# Mutating a nanobody against an Rv3235 family protein

The target is an Rv3235 family protein from Bifidobacterium pullorum: MNSDGGHEIARGVVSDDGIIHIELSKDPVSYHIVRCLADGITSEQSRSLAISSCWLVCMCTDVIRGRQTTARLQRRVTGECLQRLETLAQLMQDHVRSHRGPEDRLRFLPVVPHKLIGMFVSATTLELSAYLTIGRTQRWANLVLRRIGGRWMCTVADIG

The starting nanobody, numbered sequentially along its chain: EVQLLESGGGLVQPGGSLRLSCAASGRTSSIPEWAWFRQAPGKERELVSEIFAGIDIYYADSVKGRFTISRDNSKNTLYLQMNSLKPEDTAVYYCNAETRRAWGFADYWGQGTLVTVSS

In silico complex, binder last:
């Protein structure tokens, strides 16, 4: 009965924790990424993907909000994901034009990342959730990154 | 807060080689993207090569097999090894880094280094 303690040890042993510094921000972004199922992924690769995912989630959020174009996402998200982001950006733009008011000014507030929680569900797939705020509005965003053609591509960017 | 300084440009004959360097200073540990761009006279600036997520490397079709991008984290330096140079590679080459900033995104550029390939 005690010989099965290995699964508890494996669950607790293979994870990466750290911080990401955002320029001109007083608070770093924390991350926690589990890689128990990701043979061959190093702690340094996990950290690099956390840093890139933080950038991606903020860029995707700003694309949807009309603060950025999709130009910088061309080689980082799949074509289907890119089309979805463009559709959401258009829907958001249409909504803002229909609802004049103080809320229009809130779209100029920065997206502020706070925390990334992720799991490598395989050596080729990273699922990640990001806690963000825009002013007083709290958001959880979800990303799925997959290794495609030797590159890590974002296949899902669901900005809550 | 990040400063980029390119070096290694010069005049070289077709078929020759050059190695460009980009020394980075400041807070570089959280930068997700490092890239080389170039701009030939009268043309728009174009992406030559990039490293994203520390591991994903891209090359423009015009330079594949001839150019190699690399990074030395201990020296905080980005490199572009350019082999089999052609006159059409003549351009000002720029080092680029992109990162997240509190109020948006920061897009850092060096001042450029000139590469001239001619007989």
């Amino acid at each position: 009965m005690n010989s099965d303690g290995g699964h508890e040890i494996a669950r607790g042993v293979v994870s990466d924790d750290g911080i990401i510094h955002i320029e001109l921000s007083k608070d770093p972004v924390s991350y926690h990424i589990v890689r128990c199922l990701a043979d061959g992924i190093t702690s340094e690769q996990s950290r690099s993907l956390a840093i890139s995912s933080c950038w991606l989630v903020c860029m995707c959020t700003d694309v949807i909000r009309g603060r950025q174009t999709t130009a910088r996402l061309q080689r980082r998200v799949t074509g289907e994901c890119l089309q979805r982001l463009e559709t959401l950006a258009q829907l958001m733009q249409d909504h803002v034009r229909s609802h004049r008011g103080p809320e229009d000014r809130l779209r100029f507030l920065p997206v502020v990342p706070h925390k990334l929680i992720g799991m490598f569900v395989s050596a080729t797939t990273l699922e990640l959730s990001a806690y963000l705020t825009i002013g007083r509005t709290q958001r959880w965003a979800n990303l799925v990154l997959r290794r495609i053609g030797g590159r890590w591509m974002c296949t899902v960017a669901d900005i809550g | 807060e990040v400063q980029l300084l390119e070096s290694g440009g010069g005049l070289v004959q077709p078929g020759g080689s050059l190695r460009l360097s980009c020394a980075a200073s400041g807070r570089t540990s959280s930068i997700p993207e490092w890239a080389w761009f170039r701009q030939a006279p009268g043309k728009e600036r174009e992406l030559v090569s990039e490293i994203f997520a520390g591991i994903d490397i891209y090359y423009a079709d015009s330079v594949k097999g001839r150019f190699t991008i690399s990074r030395d984290n201990s020296k905080n330096t980005l490199y572009l090894q350019m082999n089999s140079l052609k006159p059409e590679d003549t351009a000002v080459y720029y080092c680029n880094a992109e990162t997240r900033r509190a109020w948006g995104f920061a897009d850092y550029w060096g001042q450029g280094t000139l590469v001239t390939v001619s007989s």

Every structure and binding effect described here is computed rather than measured.

## 1. D56E and Y58K

Do the CDR2 mutations D56E and Y58K damage binding to the target? They do; predicted binding suffers badly. In the starting nanobody, D56 rests against target R151 and W152 and hydrogen-bonds to the W152 backbone, while Y58 leans on target R75. The mutant cannot be placed reliably, so its contacts are unknown, though lysine may be unwelcome among these arginines. The starting design remains the current lead.

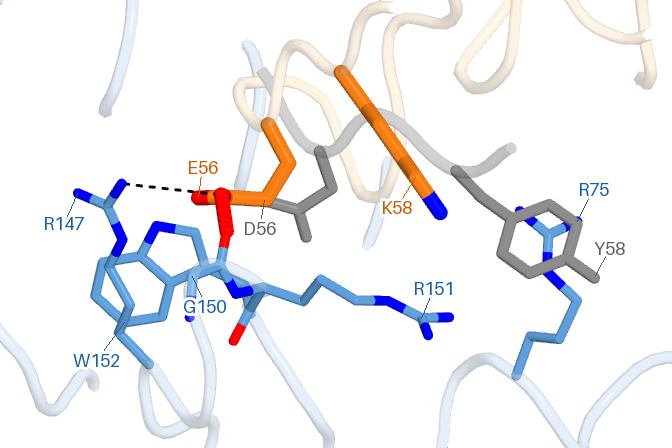
D56E and Y58K near target R75, R151 and W152, with old side chains gray, new ones orange and target residues blue. Each close-up shows one of several predicted models, with close polar atoms joined by dashes; the text follows the consensus of the predictions, so the two can differ.

## 2. F52L, I55V and Y58F

Could F52L, I55V and Y58F cost the binder some of its grip? Yes, the modelled grip loosens sharply, and the mutant is dropped. Beforehand, F52 lies against target S52, W55, L56 and R76, I55 touches target W152, and Y58 meets target R75. Each mutation trims a CDR2 side chain, which may remove useful packing, but no dependable bound structure emerges to confirm this.

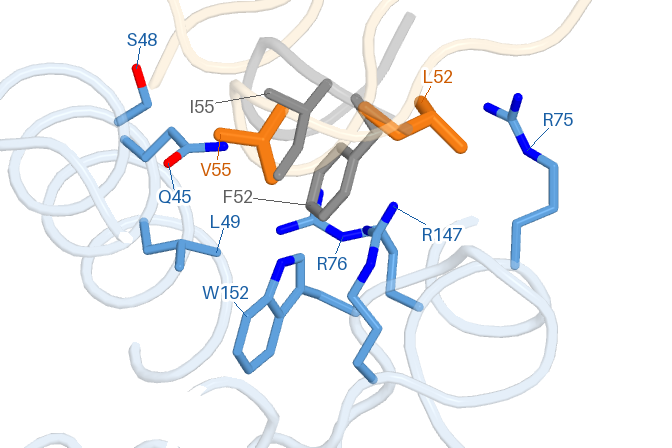
F52L and I55V near target S48, R76 and W152.

## 3. G54E and R100L

Can I order G54E with R100L without worrying about losing binding? Yes, binding is predicted to improve greatly. In CDR2, G54 only grazes target S48, whereas E54 reaches target I51 and forms a salt bridge with R47. In CDR3, R100 touches target I22 and C58 and hydrogen-bonds to the V111 backbone. L100 gives up that bond, extends the packing to target C54 and W55, and pairs its backbone with that of target E23.

An acid beside arginine and a leucine in a hydrophobic patch both make chemical sense, though their contributions cannot be separated. This mutant becomes the current lead.

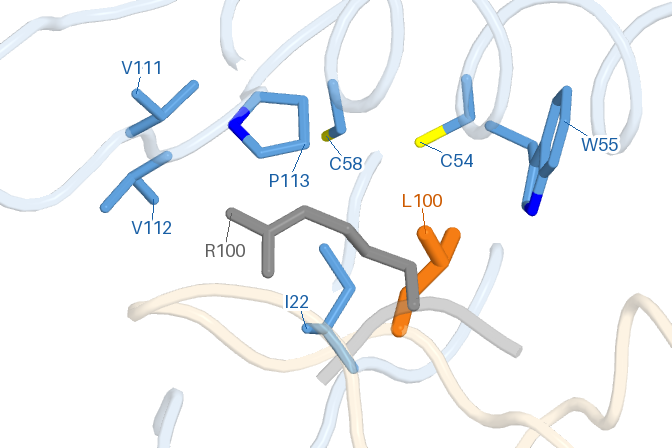
R100L among target I22, C54, W55 and C58.

## 4. S30T and T99S

Do S30T and T99S improve complementarity at the interface? Yes, computed binding improves. In CDR1, T30 keeps serine's hydrogen bond to the target H21 backbone, adds a backbone-to-backbone bond there, and touches target I20 and I51. In CDR3, S99 contacts and hydrogen-bonds to target E23 just as threonine does. The visible gains lie at position 30, but neither mutation is tested alone. Both are carried forward.

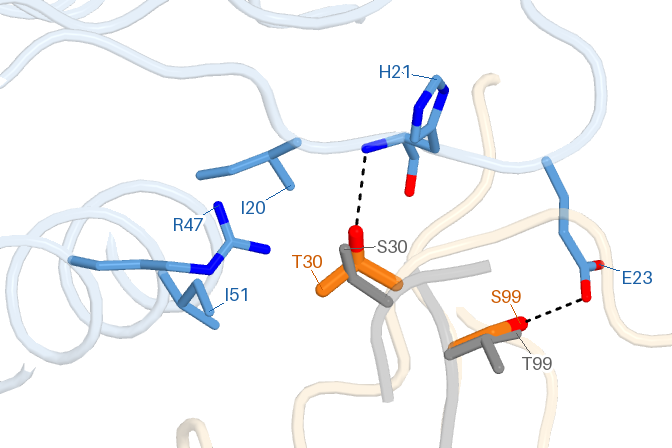
S30T and T99S beside target I20, H21, E23 and I51.

## 5. T30N and Y58D

Tighter or looser binding after T30N and Y58D? Much looser, by prediction. N30 still bonds to the target H21 backbone and adds a hydrogen bond to R47, but loses threonine's backbone pairing and I51 contact. D58 leaves target R75 for a salt bridge with R151. The new polar contacts apparently fail to repay the lost packing, and the current lead stands.

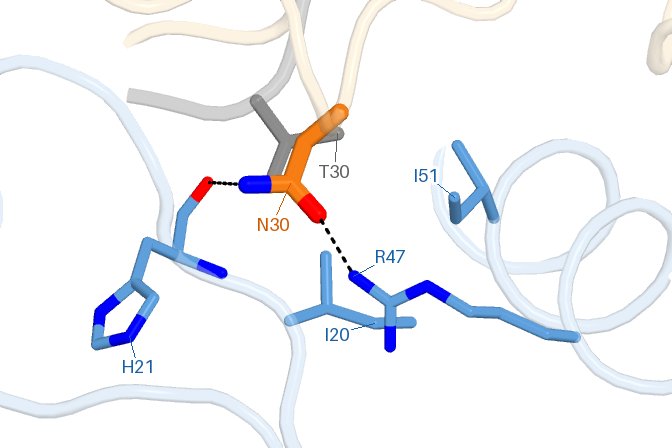
T30N beside target I20, H21, R47 and I51.

## 6. A53S and L100Y

Do A53S and L100Y harm binding? They do; modelled binding falls steeply. In CDR2, S53 adds hydrogen bonds to target S48 and S52 but loses alanine's contact with I51. Y100 keeps target C58 and reaches V111, abandoning leucine's contacts with I22, C54 and W55 and its backbone bond to E23. Tyrosine may be too bulky for leucine's niche, although S53 could share the blame. Neither is kept.

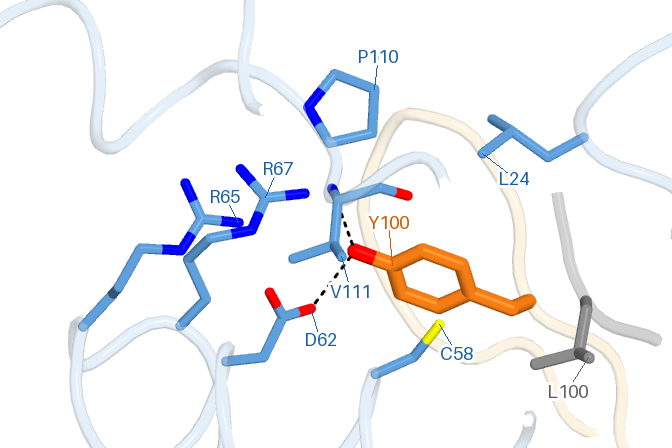
L100Y near target C58, P110 and V111.

## 7. F52E, A102F and F105Y

Could F52E, A102F and F105Y weaken the binder's hold? Yes, the predicted hold weakens drastically. In the current lead, F52 covers target S52, W55 and R76. In CDR3, A102 makes backbone bonds with target E23 and V111, and F105 sits against target W55, C58 and M59. Added charge, bulk or polarity could disturb these sites, but the mutant has no trustworthy placement to show how. It is discarded.

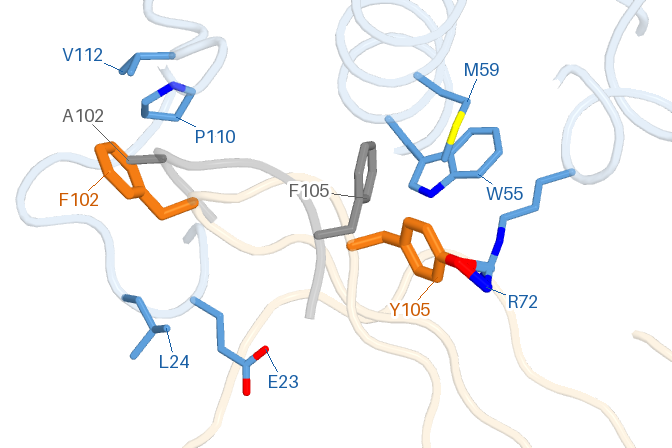
A102F and F105Y near target E23, L24, W55 and M59.

## 8. E50V and E54L

Can I order E50V with E54L and expect to keep binding? No, predicted binding drops a long way. In CDR2, E50 forms salt bridges with target R75 and R76, while V50 makes no lasting contact. L54 touches target E44 in place of R47 and I51, forfeiting the R47 salt bridge. Removing acids that face arginines probably explains the loss, and both glutamates stay.

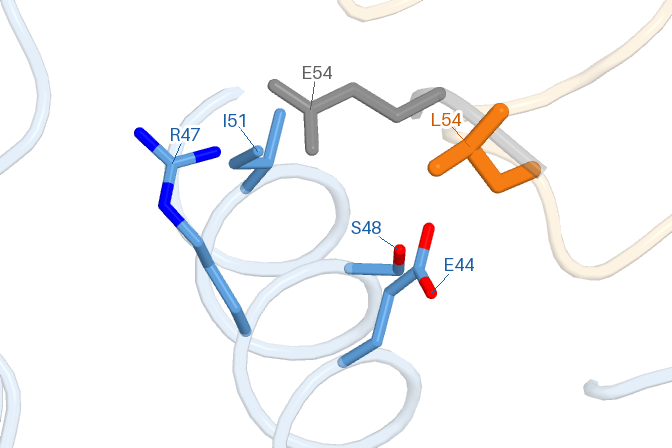
E54L near target E44, R47 and I51.

## 9. T28R and E98W

Do T28R and E98W make the surfaces more complementary? No, computed binding worsens. CDR1 position 28 only brushes target H21 with either side chain. In CDR3, E98 hydrogen-bonds to target W55 and pairs with the charge of R72, whereas W98 simply lies against M59 and R72. That packing seems a poor substitute for the polar bonds, and the current lead is unchanged.

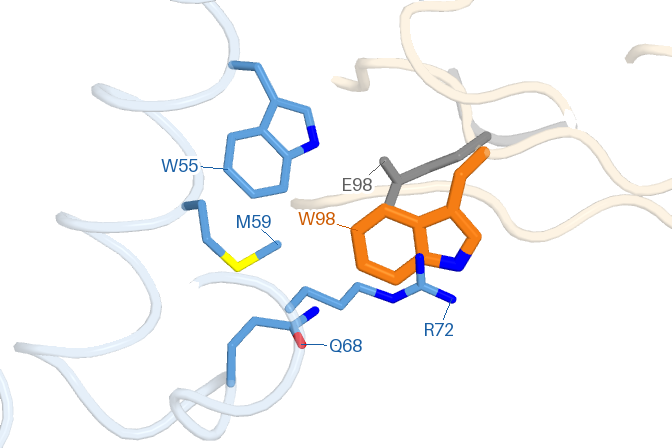
E98W beside target W55, M59 and R72.

## 10. A102H and Y108N

Tighter or looser after A102H and Y108N? Looser, in the prediction. H102 touches target S25 and V112 but loses alanine's L24 contact and backbone bonds to E23 and V111. At the end of CDR3, N108 loses tyrosine's hydrogen bond and packing with target E23 and finds no steady partner. Both mutations withdraw contacts from E23, a plausible cause, and neither is retained.

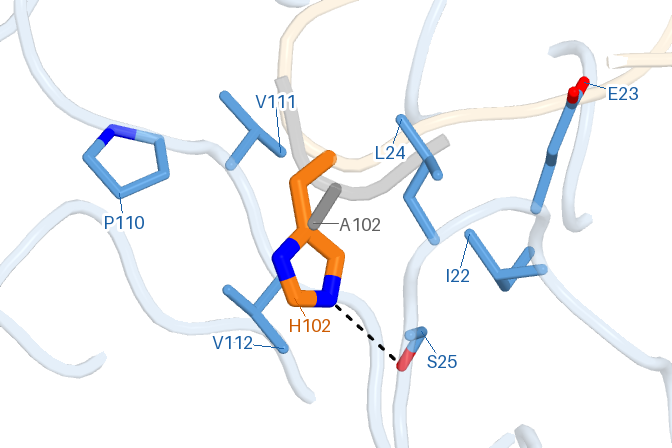
A102H among target E23, L24, S25, V111 and V112.

## 11. D56Y, F105M and D107V

Do D56Y, F105M and D107V damage binding? They do; predicted binding suffers heavily. Y56 trades aspartate's salt bridges with target R76 and R151 for packing and a hydrogen bond at W152. M105 keeps target W55 but not phenylalanine's C58 and M59 contacts. In CDR3, V107 loses the salt bridge to target R72 and gains nothing. Lost charge pairing and thinner hydrophobic coverage may both contribute. The current lead stays.

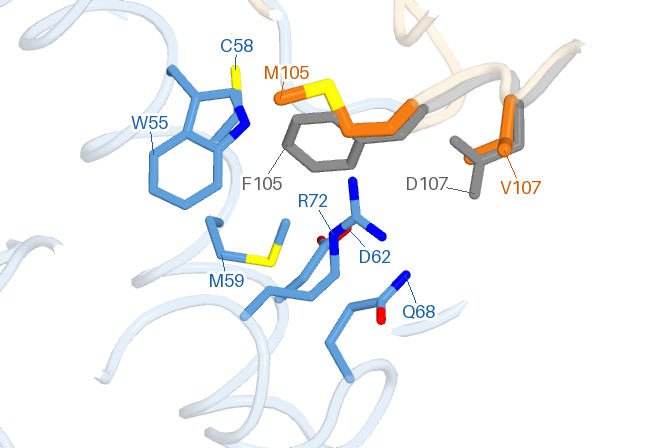
F105M and D107V near target W55, C58, M59 and R72.

## 12. T30S, P32V and W103G

Could T30S, P32V and W103G cost the binder some grip? No, the modelled grip tightens. The restored S30 gives up threonine's packing with target I20 and I51 but hydrogen-bonds along the backbone of H21, I22 and E23. Nearby in CDR1, V32 touches target I51 and W55 as proline does.

In CDR3, W103 rests on target P110 and bonds through its backbone to R67. G103 instead pairs with the target V111 backbone, taking over from binder A102, which gains contact with target V112. Glycine's flexibility may let the loop settle better, but its effect is not isolated. This mutant becomes the current lead.

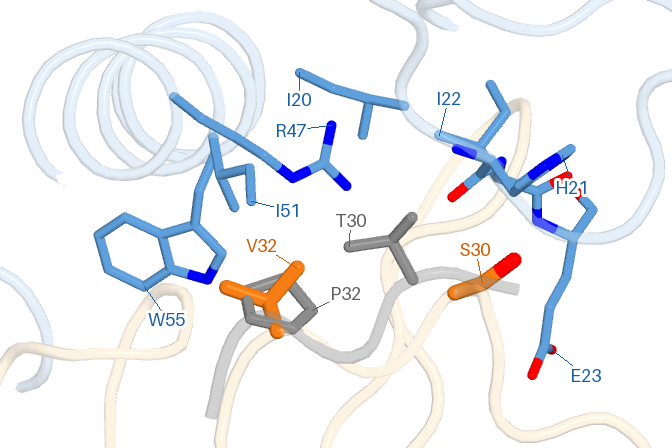
T30S and P32V near target H21, I22, E23, I51 and W55.

## 13. S30Y, R101Y and G103L

Can I order S30Y, R101Y and G103L together without risking binding? No, binding is expected to drop. Y30 lies along target H21, I22 and E23 without serine's hydrogen bonds. In CDR3, Y101 still touches target E23 and L24 but cannot replace arginine's salt bridge to E23. L103 exchanges the target V111 backbone bond for contacts with R67 and P110. Bulk seems to compensate poorly for these bonds, and the mutant is set aside.

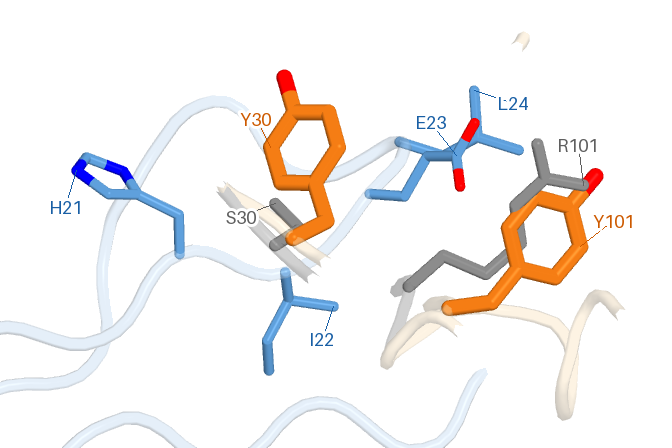
S30Y and R101Y along target H21, I22, E23 and L24.

## 14. S29H, A53H and F105V

Do S29H, A53H and F105V improve the fit to the target? No, predicted binding is far worse. In CDR1, H29 only skims target H21, which S29 contacts more fully. H53 retains alanine's contacts with target S48 and I51, while V105 keeps target W55 and M59 but loses C58. Binder S30 also loses its bonds to target I22 and E23, suggesting a wider shift that cannot be assigned to one mutation. The current lead holds.

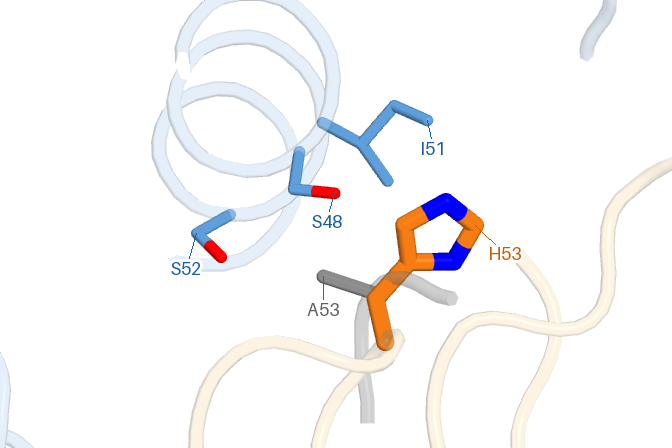
A53H beside target S48, I51 and S52.

## 15. L100M and Y108H

Tighter or looser after L100M and Y108H? Neither, really: computed binding is about the same. M100 preserves leucine's contacts with target I22 and C54 and its backbone bond to E23, touching W55 in place of C58. H108 loses tyrosine's hydrogen bond to target E23 and has no stable contact. Either that bond matters little or methionine offsets its loss. The current lead is kept.

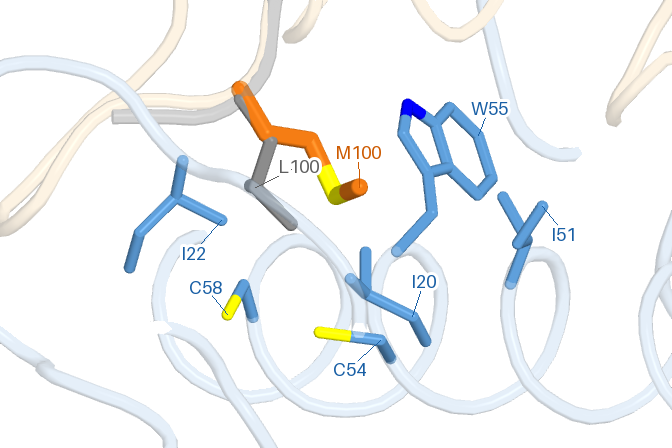
L100M among target I22, C54, W55 and C58.

## The final design

Mutant 12 is the best overall, carrying P32V, G54E, T99S, R100L and W103G, and is predicted to bind far better than the starting nanobody.

Its sequence: EVQLLESGGGLVQPGGSLRLSCAASGRTSSIVEWAWFRQAPGKERELVSEIFAEIDIYYADSVKGRFTISRDNSKNTLYLQMNSLKPEDTAVYYCNAESLRAGGFADYWGQGTLVTVSS

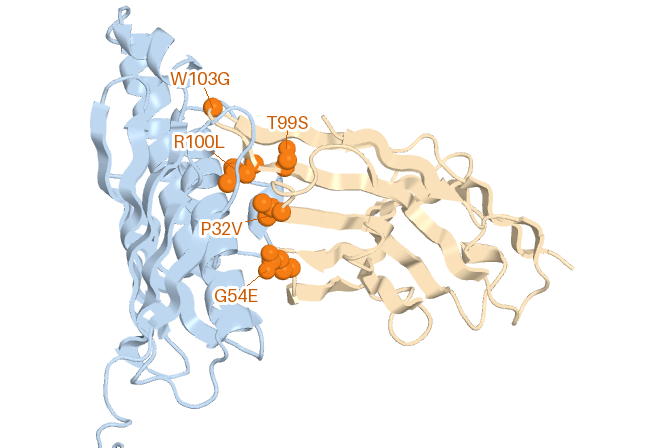
The final complex, with the target pale blue, the binder pale orange and side chains that differ from the start as orange spheres.

## What this target wants from a binder

Because every mutant combines mutations, preferences at single positions are inferences. The predictions favor acids facing the target's arginines: binder E50 at R75 and R76, D56 at R76, E54 at R47, and E33, E98 and D107 at R72.

They also favor well-fitted hydrophobic side chains along the target helix from I51 to M59. On the binder, that means phenylalanine at 52 and 105, alanine at 53, a compact residue such as valine at 32, and leucine or methionine at 100.

The target's loops appear to reward backbone hydrogen bonding, supplied by binder serine or threonine at 30 near target H21, binder L100 and A102 at target E23, and binder G103 at target V111. Binder R101 adds a salt bridge to target E23.

The predictions argue against replacing the paired acids with hydrophobic residues, trimming the phenylalanines, or putting large rings at binder positions 30, 53, 100 and 102. Binder Y58 is also safest left alone, since every mutant that changes it fares far worse.